# Mutating a minibinder against a luciferase domain-containing protein

The starting design was an 82-residue minibinder with three helices, set against a loop-rich surface of a luciferase domain-containing protein. All structures and binding effects described here were calculated, and none was measured.

Target sequence: MTFPVLPEREGDRPETGPEVPHLQLTQTSSPKIRELLLQWMDTALPGTVWGRSEISAPSSRALFLDAVAPAKGAVLLPPRGDAEFAHLHADGSLHLALDPSDHVAFLSSGWGEKHPLYNLGINVVMLYAPRSQADLEVAKKVIAASYEYATGHAAPAAA

Starting binder sequence: MSEEEILEEERRERIDPEGLLRLMEWLAERIARNRERARESSGRERRRLERLIRKAEEVFLEFAERFEENGWDLDAVIRSRQ

Structure prediction before any mutation:
């Protein structure tokens, strides 16, 4: 599946912490925007369940594959690598797995960056926190791409 | 608790000791795998793998140090997961 063409992200690159836990420090989501994203994630990704992230802060909300099996060859978030594919931080940023073939397009898009352990082999990137409805539409596309990588199934369109 | 206090606490929130241990275990697995590959490699590839191993070992030790810094008992967390 071809990674979506994303619009240019407005504003400067946000500040993020260089260490684990890898969190966004500026340009974070308002509670309203974060809630809208969370509500979309709750309904748009069939076969998933919420849970406590196995590797992120307790305040993070993590999505796990449950009623749907992972796609062959998909490498998701540790430790299992086959269940947790994304989690949403309190600041509104996300960590998620993406198809390795999409990494260059995503990382060059201005919408995210590598996880601190990325160069050690973790299949995790950060998607920057949405600040607006326009940012939410970008986030939905990237999360849907992560879901499609994780499951082999297209997510229902965000529209 | 006020909204300001809740947000401040969330910004200070850290990976919990079980999550940190899970990442340490992932690093140990990567190190072991790369050591195996390095033994089967030579030249530039072996040096590349050795650099990855050293970097992963540094991060592993940093994570272990966090247990001490936070007053967490690494052995107790390991026992709780068995």
């Amino acid at each position: 599946m071809t990674f979506p063409v994303l619009p240019e992200r407005e504003g400067d690159r946000p500040e993020t912490g260089p260490e684990v836990p890898h969190l966004q420090l500026t340009q974070t989501s308002s509670p309203k925007i974060r809630e809208l994203l969370l509500q979309w994630m709750d309904t748009a990704l069939p076969g998933t369940v919420w849970g406590r992230s196995e590797i992120s802060a307790p305040s993070s909300r993590a999505l796990f594959l449950d009623a749907v099996a992972p796609a062959k060859g998909a490498v998701l978030l540790p430790p299992r690598g086959d269940a947790e594919f994304a989690h949403l931080h309190a600041d509104g940023s996300l960590h998620l797995a993406l198809d390795p073939s999409d990494h260059v397009a995503f990382l060059s898009s201005g919408w995210g960056e590598k996880h601190p352990l990325y160069n050690l082999g973790i299949n995790v990137v950060m998607l920057y926190a949405p600040r607006s409805q326009a940012d939410l539409e970008v986030a939905k596309k990237v999360i849907a791409a992560s879901y499609e990588y994780a499951t082999g199934h297209a997510a229902p369109a965000a529209a | 608790m006020s909204e300001e206090e809740i947000l401040e606490e969330e910004r200070r929130e850290r990976i919990d000791p079980e999550g940190l241990l899970r990442l340490m275990e992932w690093l140990a697995e990567r190190i072991a795998r790369n050591r195996e590959r390095a033994r089967e490699s030579s030249g530039r590839e072996r040096r590349r793998l050795e650099r990855l191993i050293r970097k992963a070992e540094e991060v592993f030790l940093e994570f272990a140090e966090r247990f001490e810094e936070n007053g967490w008992d690494l052995d107790a967390v390991i026992r709780s997961r068995q």

At the end of the binder's first helix, E10 rested on target A90, and E13 lay along target A57, P58 and S59, hydrogen bonding to the last. In the following loop, I15 met target I55 and D16 formed a salt bridge with target R52.

On the second helix, R22 reached target E54 and P79, L23 touched target I55, and W26 sat against target P78, L120, G121 and I122. R30 hydrogen bonded to the backbone of target L120. The third helix placed K55 and A56 against that same leucine, while F63 and R66 met target V20.

Each mutant was compared with the parent sequence, meaning the best design up to that point. All mutations were in the binder, and residues of its partner are marked "target".

## E18D, R22N and L52F

Combining E18D, R22N and L52F gave a better predicted binder. On helix 2, the short N22 kept arginine's hydrogen bond to the target E54 backbone and its contact with target P79, while position 18 remained without a lasting contact. On helix 3, L52 had only grazed target N119 and L120, whereas the larger F52 lay against L120. Binder F63 also gained target L117. Fuller coverage of these two leucines may have helped, although no mutation was tested alone. This mutant became the parent sequence.

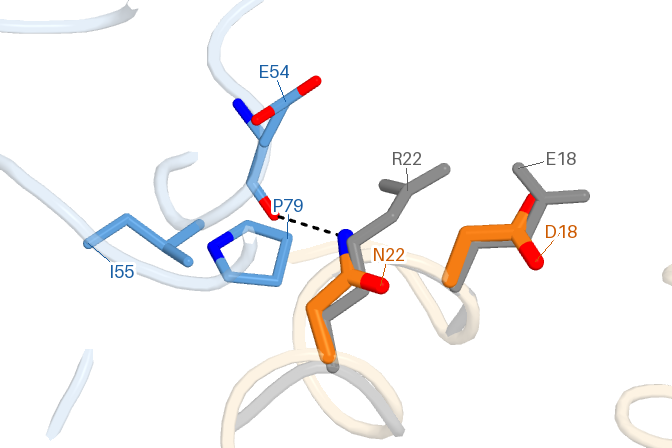
R22N and E18D are shown with target E54, I55 and P79, with old side chains in gray, new ones in orange and target residues in blue. In every panel, a dashed line is a polar contact in that particular model; the discussion ignores those that don't recur across predictions.

## R12E and G19L

The R12E and G19L mutant was a poorer predicted binder than the parent sequence. R12E reversed a charge on helix 1, but both residues merely brushed target A57, P58 and S59. On helix 2, G19 had skimmed target E54 and I55, and leucine made fuller contact with both and with target S56. These added contacts did not explain the decline.

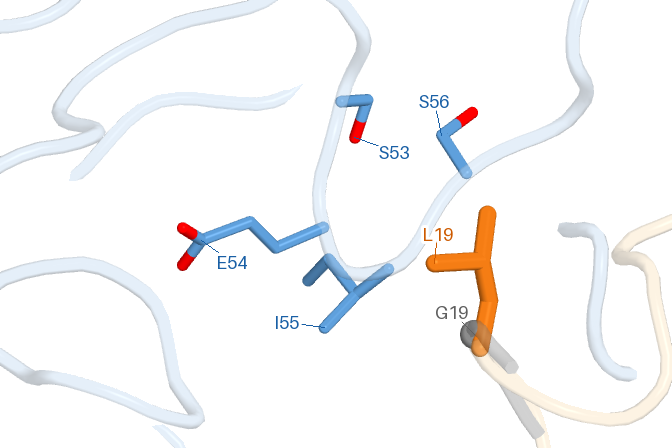
G19L is shown beside target S53, E54, I55 and S56.

## G19E, F52P and F63L

With G19E, F52P and F63L, the design became a far poorer predicted binder. It could not be placed reliably on the target, so its new contacts were unknown. The mutations put a charge near target E54 and removed the rings that had covered target L120, V20 and L117. Proline, which lacks a backbone NH, may also have disrupted helix 3.

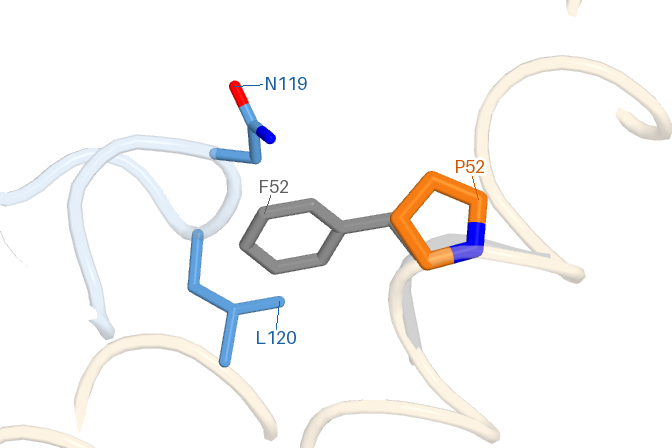
F52P is overlaid on the earlier design's pose, near target N119 and L120.

## I15Q, L23F and W26F

I15Q, L23F and W26F together produced a much poorer predicted binder, with no dependable binding arrangement. In the parent sequence, I15 had touched target P21 and I55, L23 target I55, and W26 target P78, L117, G121 and I122. Three hydrophobic contact points thus changed at once, becoming polar, bulkier and smaller respectively, and their effects could not be separated.

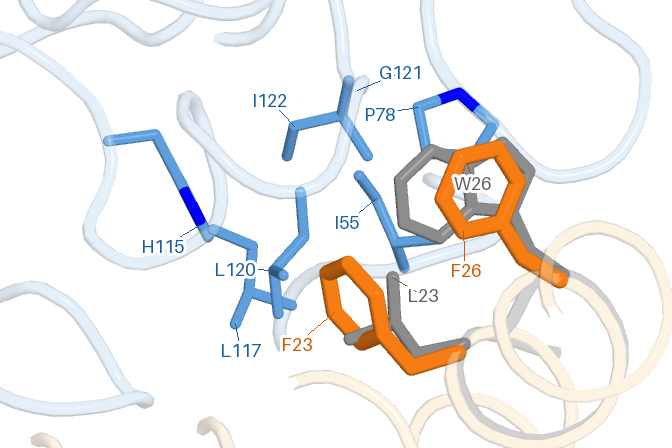
W26F and L23F appear among target I55, P78, H115, L117, L120, G121 and I122.

## R12K, I15L and N22S

The mutant carrying R12K, I15L and N22S was a poorer predicted binder. K12 stayed at the fringe of the interface, L15 kept target P21 and I55 and added target S56, and binder E13 gained a hydrogen bond to target S59. The shorter S22 still touched target P79 but lost the hydrogen bond to the target E54 backbone, a plausible source of the decline.

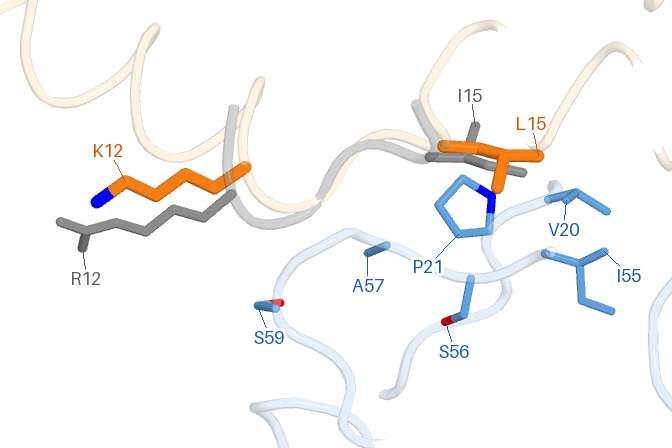
I15L and R12K are drawn with target V20, P21, I55, S56, A57 and S59.

## R14W, I15L and F52Y

R14W, I15L and F52Y left the design a comparable predicted binder, and the parent sequence was retained. In the binder's loop, R14 had made only glancing contacts, whereas tryptophan spread over target L23, H89 and A90. Y52 added a hydrogen bond to the target L120 backbone, and binder R66 paired with target E19. However, L15 lacked isoleucine's contact with target I55, so gains and losses may have cancelled.

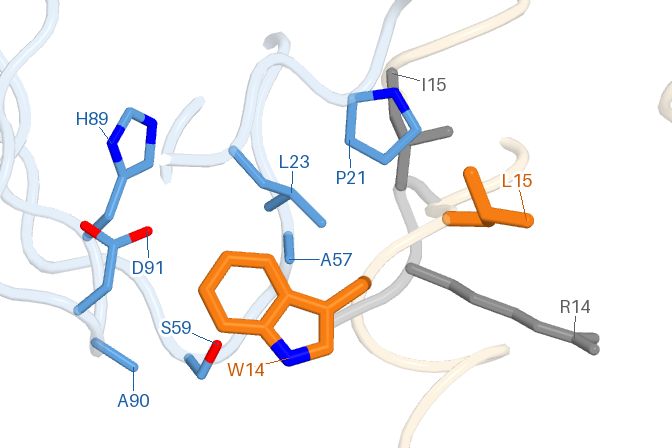
I15L and R14W are shown near target P21, L23, A57, S59, H89, A90 and D91.

## W26Y and R66M

Introducing W26Y and R66M made a far poorer predicted binder. Tyrosine kept target P78 and I122 but lost tryptophan's contacts with target L117 and G121, and it brought a polar hydroxyl to a largely nonpolar patch. On helix 3, methionine could not replace arginine's hydrogen bond to the target V20 backbone. Either loss could have contributed.

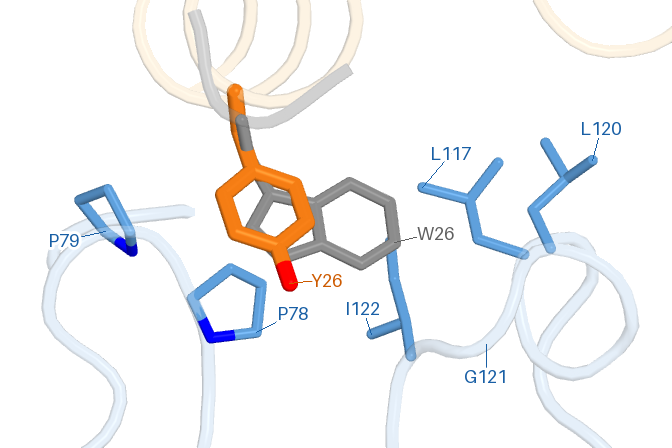
W26Y is shown against target P78, P79, L117, L120, G121 and I122.

## I15A, F52R and A56E

A mutant with I15A, F52R and A56E was a poorer predicted binder, and it sat somewhat differently on the target. Alanine no longer held target P21 and I55, and binder R52 only grazed the target L120 that phenylalanine had covered. E56 still touched that leucine, but now placed a charge beside it. Reduced hydrophobic contact at two separate sites was a likely cause.

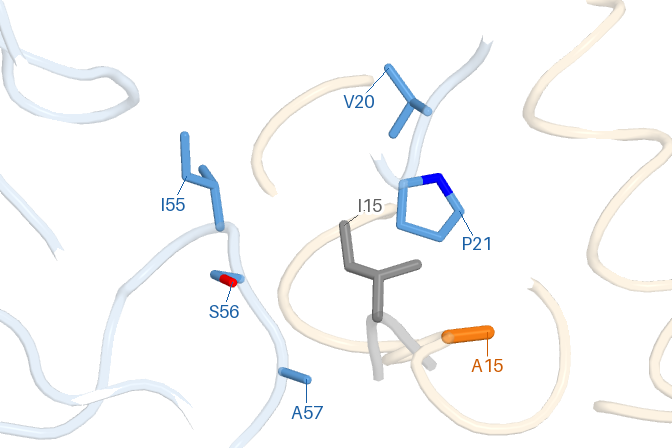
I15A appears with target V20, P21, I55, S56 and A57.

## R12L, W26H and R30Y

The combination of R12L, W26H and R30Y was a much poorer predicted binder, for which no trustworthy complex emerged. R12 had been peripheral, but W26 and R30 had both engaged the target loop around G121, with R30 hydrogen bonding to the target L120 backbone. Histidine is smaller and more polar than tryptophan and may have suited this surface poorly, though the other mutations could have shared responsibility.

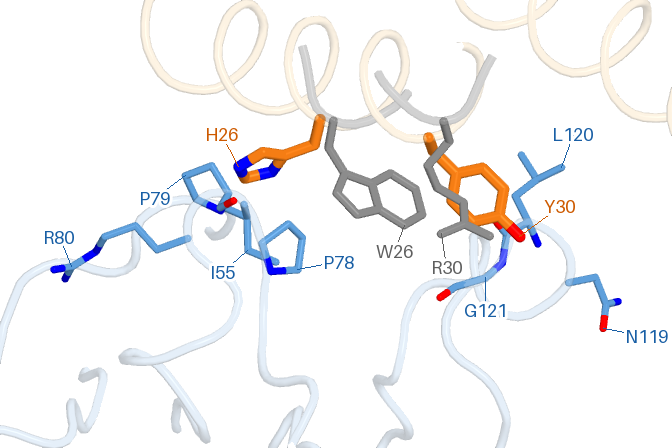
R30Y and W26H are overlaid on the earlier design's pose, with target I55, P78, P79, R80, N119, L120 and G121.

## W26F and R30Q

Pairing W26F with R30Q yielded a better predicted binder. F26 kept target P78, G121 and I122 but gave up target L117, and Q30 lost arginine's hydrogen bond to the target L120 backbone. Meanwhile, binder L23 gained target V20 and binder L27 gained target L120. The two smaller side chains may have let helix 2 settle more closely against the target.

This mutant became the parent sequence. It also showed that F26 could be accommodated, which cast suspicion on I15Q and L23F in the earlier mutant, although that one had still carried R30.

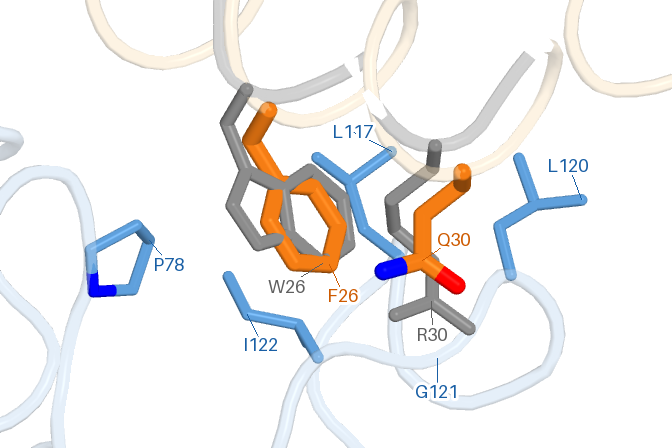
W26F and R30Q are drawn beside target P78, L117, L120, G121 and I122.

## F52Y and R66E

Against the new parent sequence, F52Y with R66E was a poorer predicted binder, and its position on the target moved. Y52 again touched target L120 and hydrogen bonded to its backbone. E66, unable to donate a hydrogen bond as arginine had, lost the link to the target V20 backbone. Since Y52 had appeared earlier in a mutant with no net change, R66E was the likelier cause.

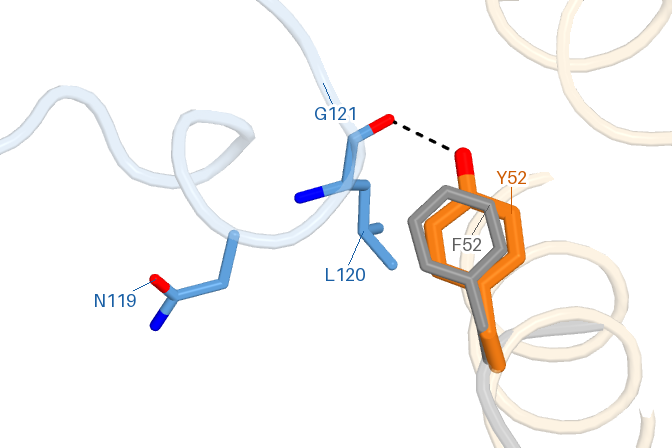
F52Y is shown with target N119, L120 and G121.

## L23V and K55L

L23V and K55L resulted in a far poorer predicted binder that had no well-defined place on the target. Binder L23 had bridged target V20, I55 and L117, and valine, shorter and less suited to a helix, may have failed to span them. K55L also replaced the long side chain that helix 3 had laid against target L120, so neither mutation could be singled out.

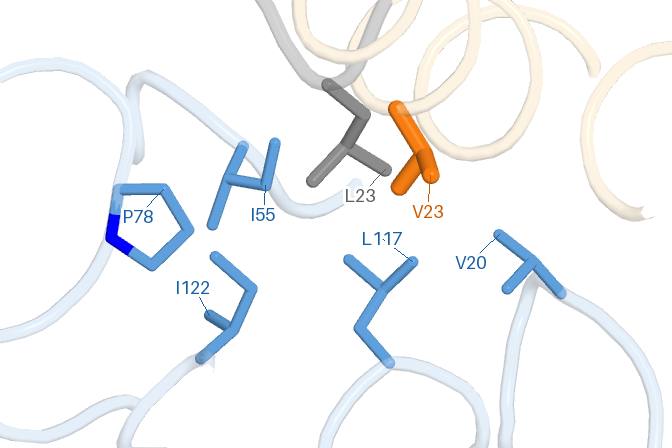
L23V appears among target V20, I55, P78, L117 and I122.

## G19L, L23Y and F52H

Together, G19L, L23Y and F52H made a poorer predicted binder. Y23 kept leucine's three partners and added hydrogen bonds to target H115 and the target I55 backbone. H52 stayed on target L120 and bonded to the target N119 backbone. L19 pressed against target I55 and S56, while binder I15 lost target I55. The new hydrogen bonds may not have repaid that loss and the cost of removing polar groups from water.

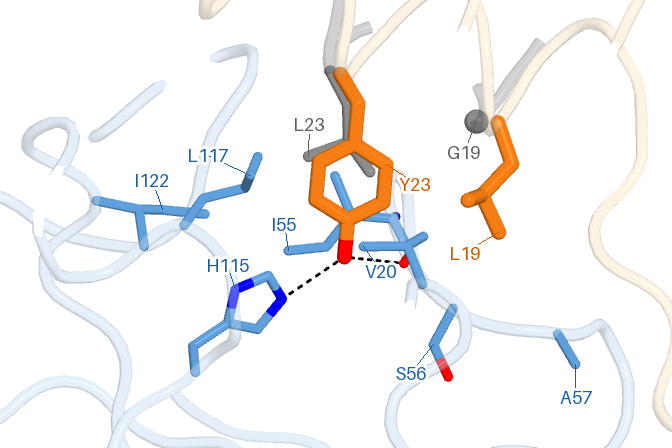
L23Y and G19L are shown with target V20, I55, S56, A57, H115, L117 and I122.

## N22D and F26M

The N22D and F26M mutant was a much poorer predicted binder, and its placement was too uncertain to assign contacts. Aspartate lacks the amide NH2 with which N22 had probably bonded to the target E54 backbone, and it brought negative charge near that glutamate. Methionine replaced the rigid ring against target P78, G121 and I122 with a flexible chain. Both changes were plausible liabilities.

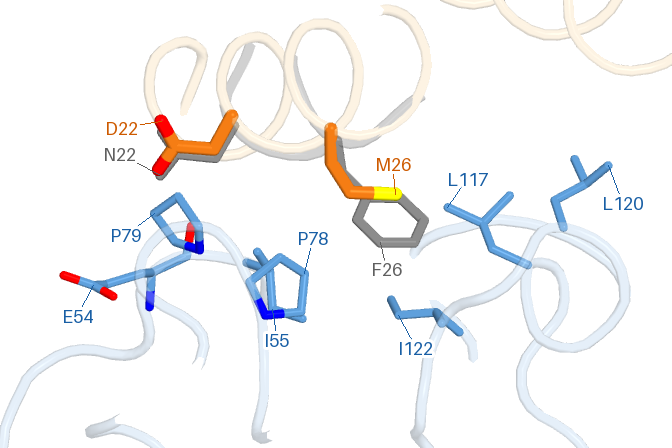
F26M and N22D are overlaid on the earlier design's pose, near target E54, I55, P78, P79, L117, L120 and I122.

## R14I and F26I

Making R14I and F26I gave a far poorer predicted binder. Position 14 had only marginal contacts before and after. I26 kept target P78 and I122 but lost target G121, and binder L23 lost target V20. A flat ring can lie closely over a glycine backbone, so the result suggested that hydrophobicity alone was insufficient at position 26.

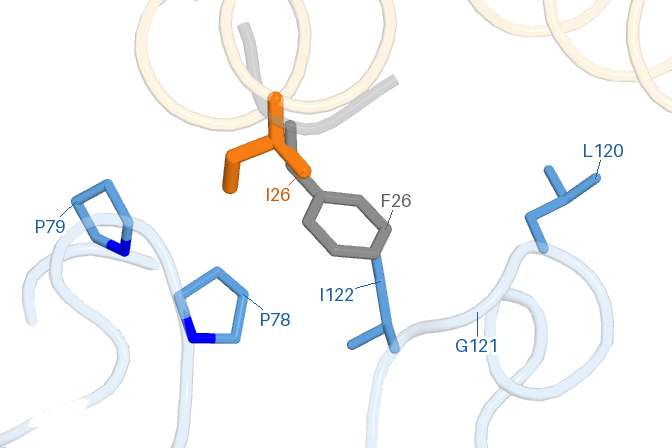
F26I is drawn against target P78, P79, L120, G121 and I122.

## N22V, F26Y and R66Q

With N22V, F26Y and R66Q, the mutant was a much poorer predicted binder. V22 touched target I55, P78 and P79 but could not bond to the target E54 backbone, and Q66 lost the bond to the target V20 backbone. Y26 hydrogen bonded to the backbones of target L120 and G121 but left target P78. Its new polar contacts apparently did not make up for these losses.

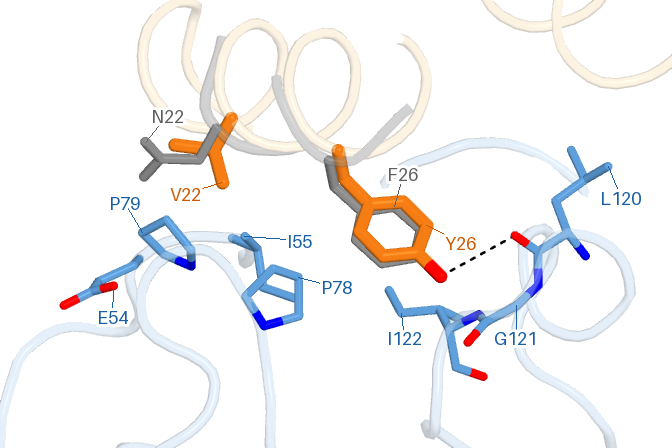
F26Y and N22V appear with target E54, I55, P78, P79, L120, G121 and I122.

## I15M and Q30Y

I15M combined with Q30Y was a far poorer predicted binder. M15 kept target P21 but exchanged target I55 for V20. Y30 gained contact with target L120 and a bond to its backbone, and binder F26 reached target P79. Yet binder L23, F26 and L27 lost target V20, G121 and L120 respectively, and binder E62 came close to the like-charged target E19. The bulky tyrosine may have levered helix 2 out of its close fit.

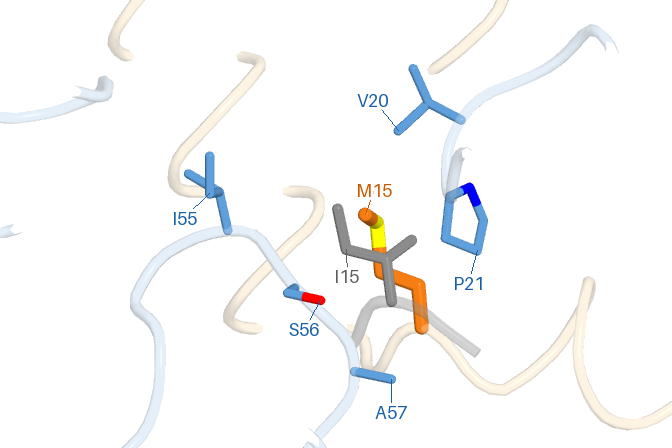
I15M is shown beside target V20, P21, I55, S56 and A57.

## M1S, L23H and A28L

The mutations M1S, L23H and A28L produced a much poorer predicted binder, which adopted a different orientation. Positions 1 and 28 made no lasting target contact before or after. H23 kept target V20, I55 and L117 and, like Y23, hydrogen bonded to target H115 and the target I55 backbone. A polar ring among these nonpolar residues was the most direct suspect, although A28L might have altered the binder's own fold.

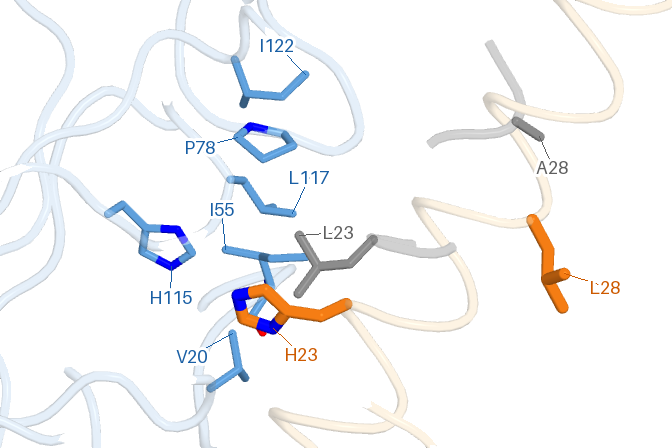
L23H and A28L are drawn with target V20, I55, P78, H115, L117 and I122.

## The resulting design

The best design overall carried E18D, R22N, W26F, R30Q and L52F. It was a better predicted binder than the starting design, and its interface was modelled with confidence.

Final binder sequence: MSEEEILEEERRERIDPDGLLNLMEFLAEQIARNRERARESSGRERRRLERFIRKAEEVFLEFAERFEENGWDLDAVIRSRQ

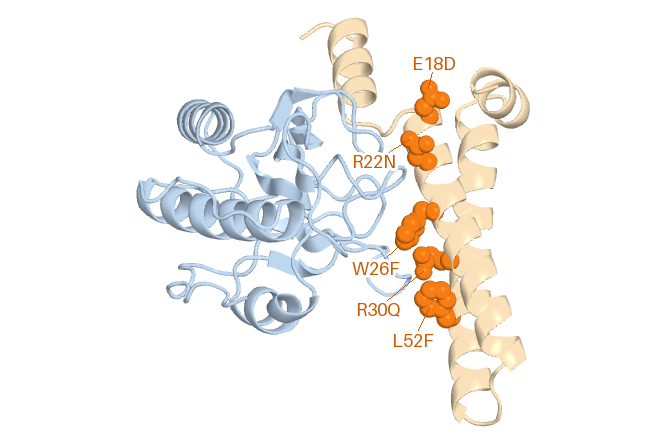
The whole final complex is shown with the target in pale blue, the binder in pale orange and side chains that differ from the start as orange spheres.

## What the target wants from a binder

Because mutations always came in groups, the preferences at individual positions were inferences. The predictions favored a hydrophobic core to the interface, with binder I15 on target P21 and I55, binder L23 across target V20, I55 and L117, and binder F63 on target V20 and L117. Position 26 did best with an aromatic ring lacking a hydroxyl, lying on target P78, G121 and I122, especially phenylalanine paired with the modestly sized Q30. Target L120 was surrounded by binder L27, F52, K55 and V59.

Around this core, the predictions favored side-chain hydrogen bond donors that could reach the target backbone: N22 for target E54 and R66 for target V20. The final design also held a salt bridge from binder D16 to target R52, and hydrogen bonds from the backbone of binder R12 to target S59.

The predictions argued against disturbing those two donors, replacing I15 or L23, enlarging G19, putting tyrosine at position 30, or using proline or arginine at position 52. At position 26, every mutant with tyrosine, histidine, methionine or isoleucine was a far poorer predicted binder. Above all, they favored preserving the close nonpolar fit over trading it for extra hydrogen bonds.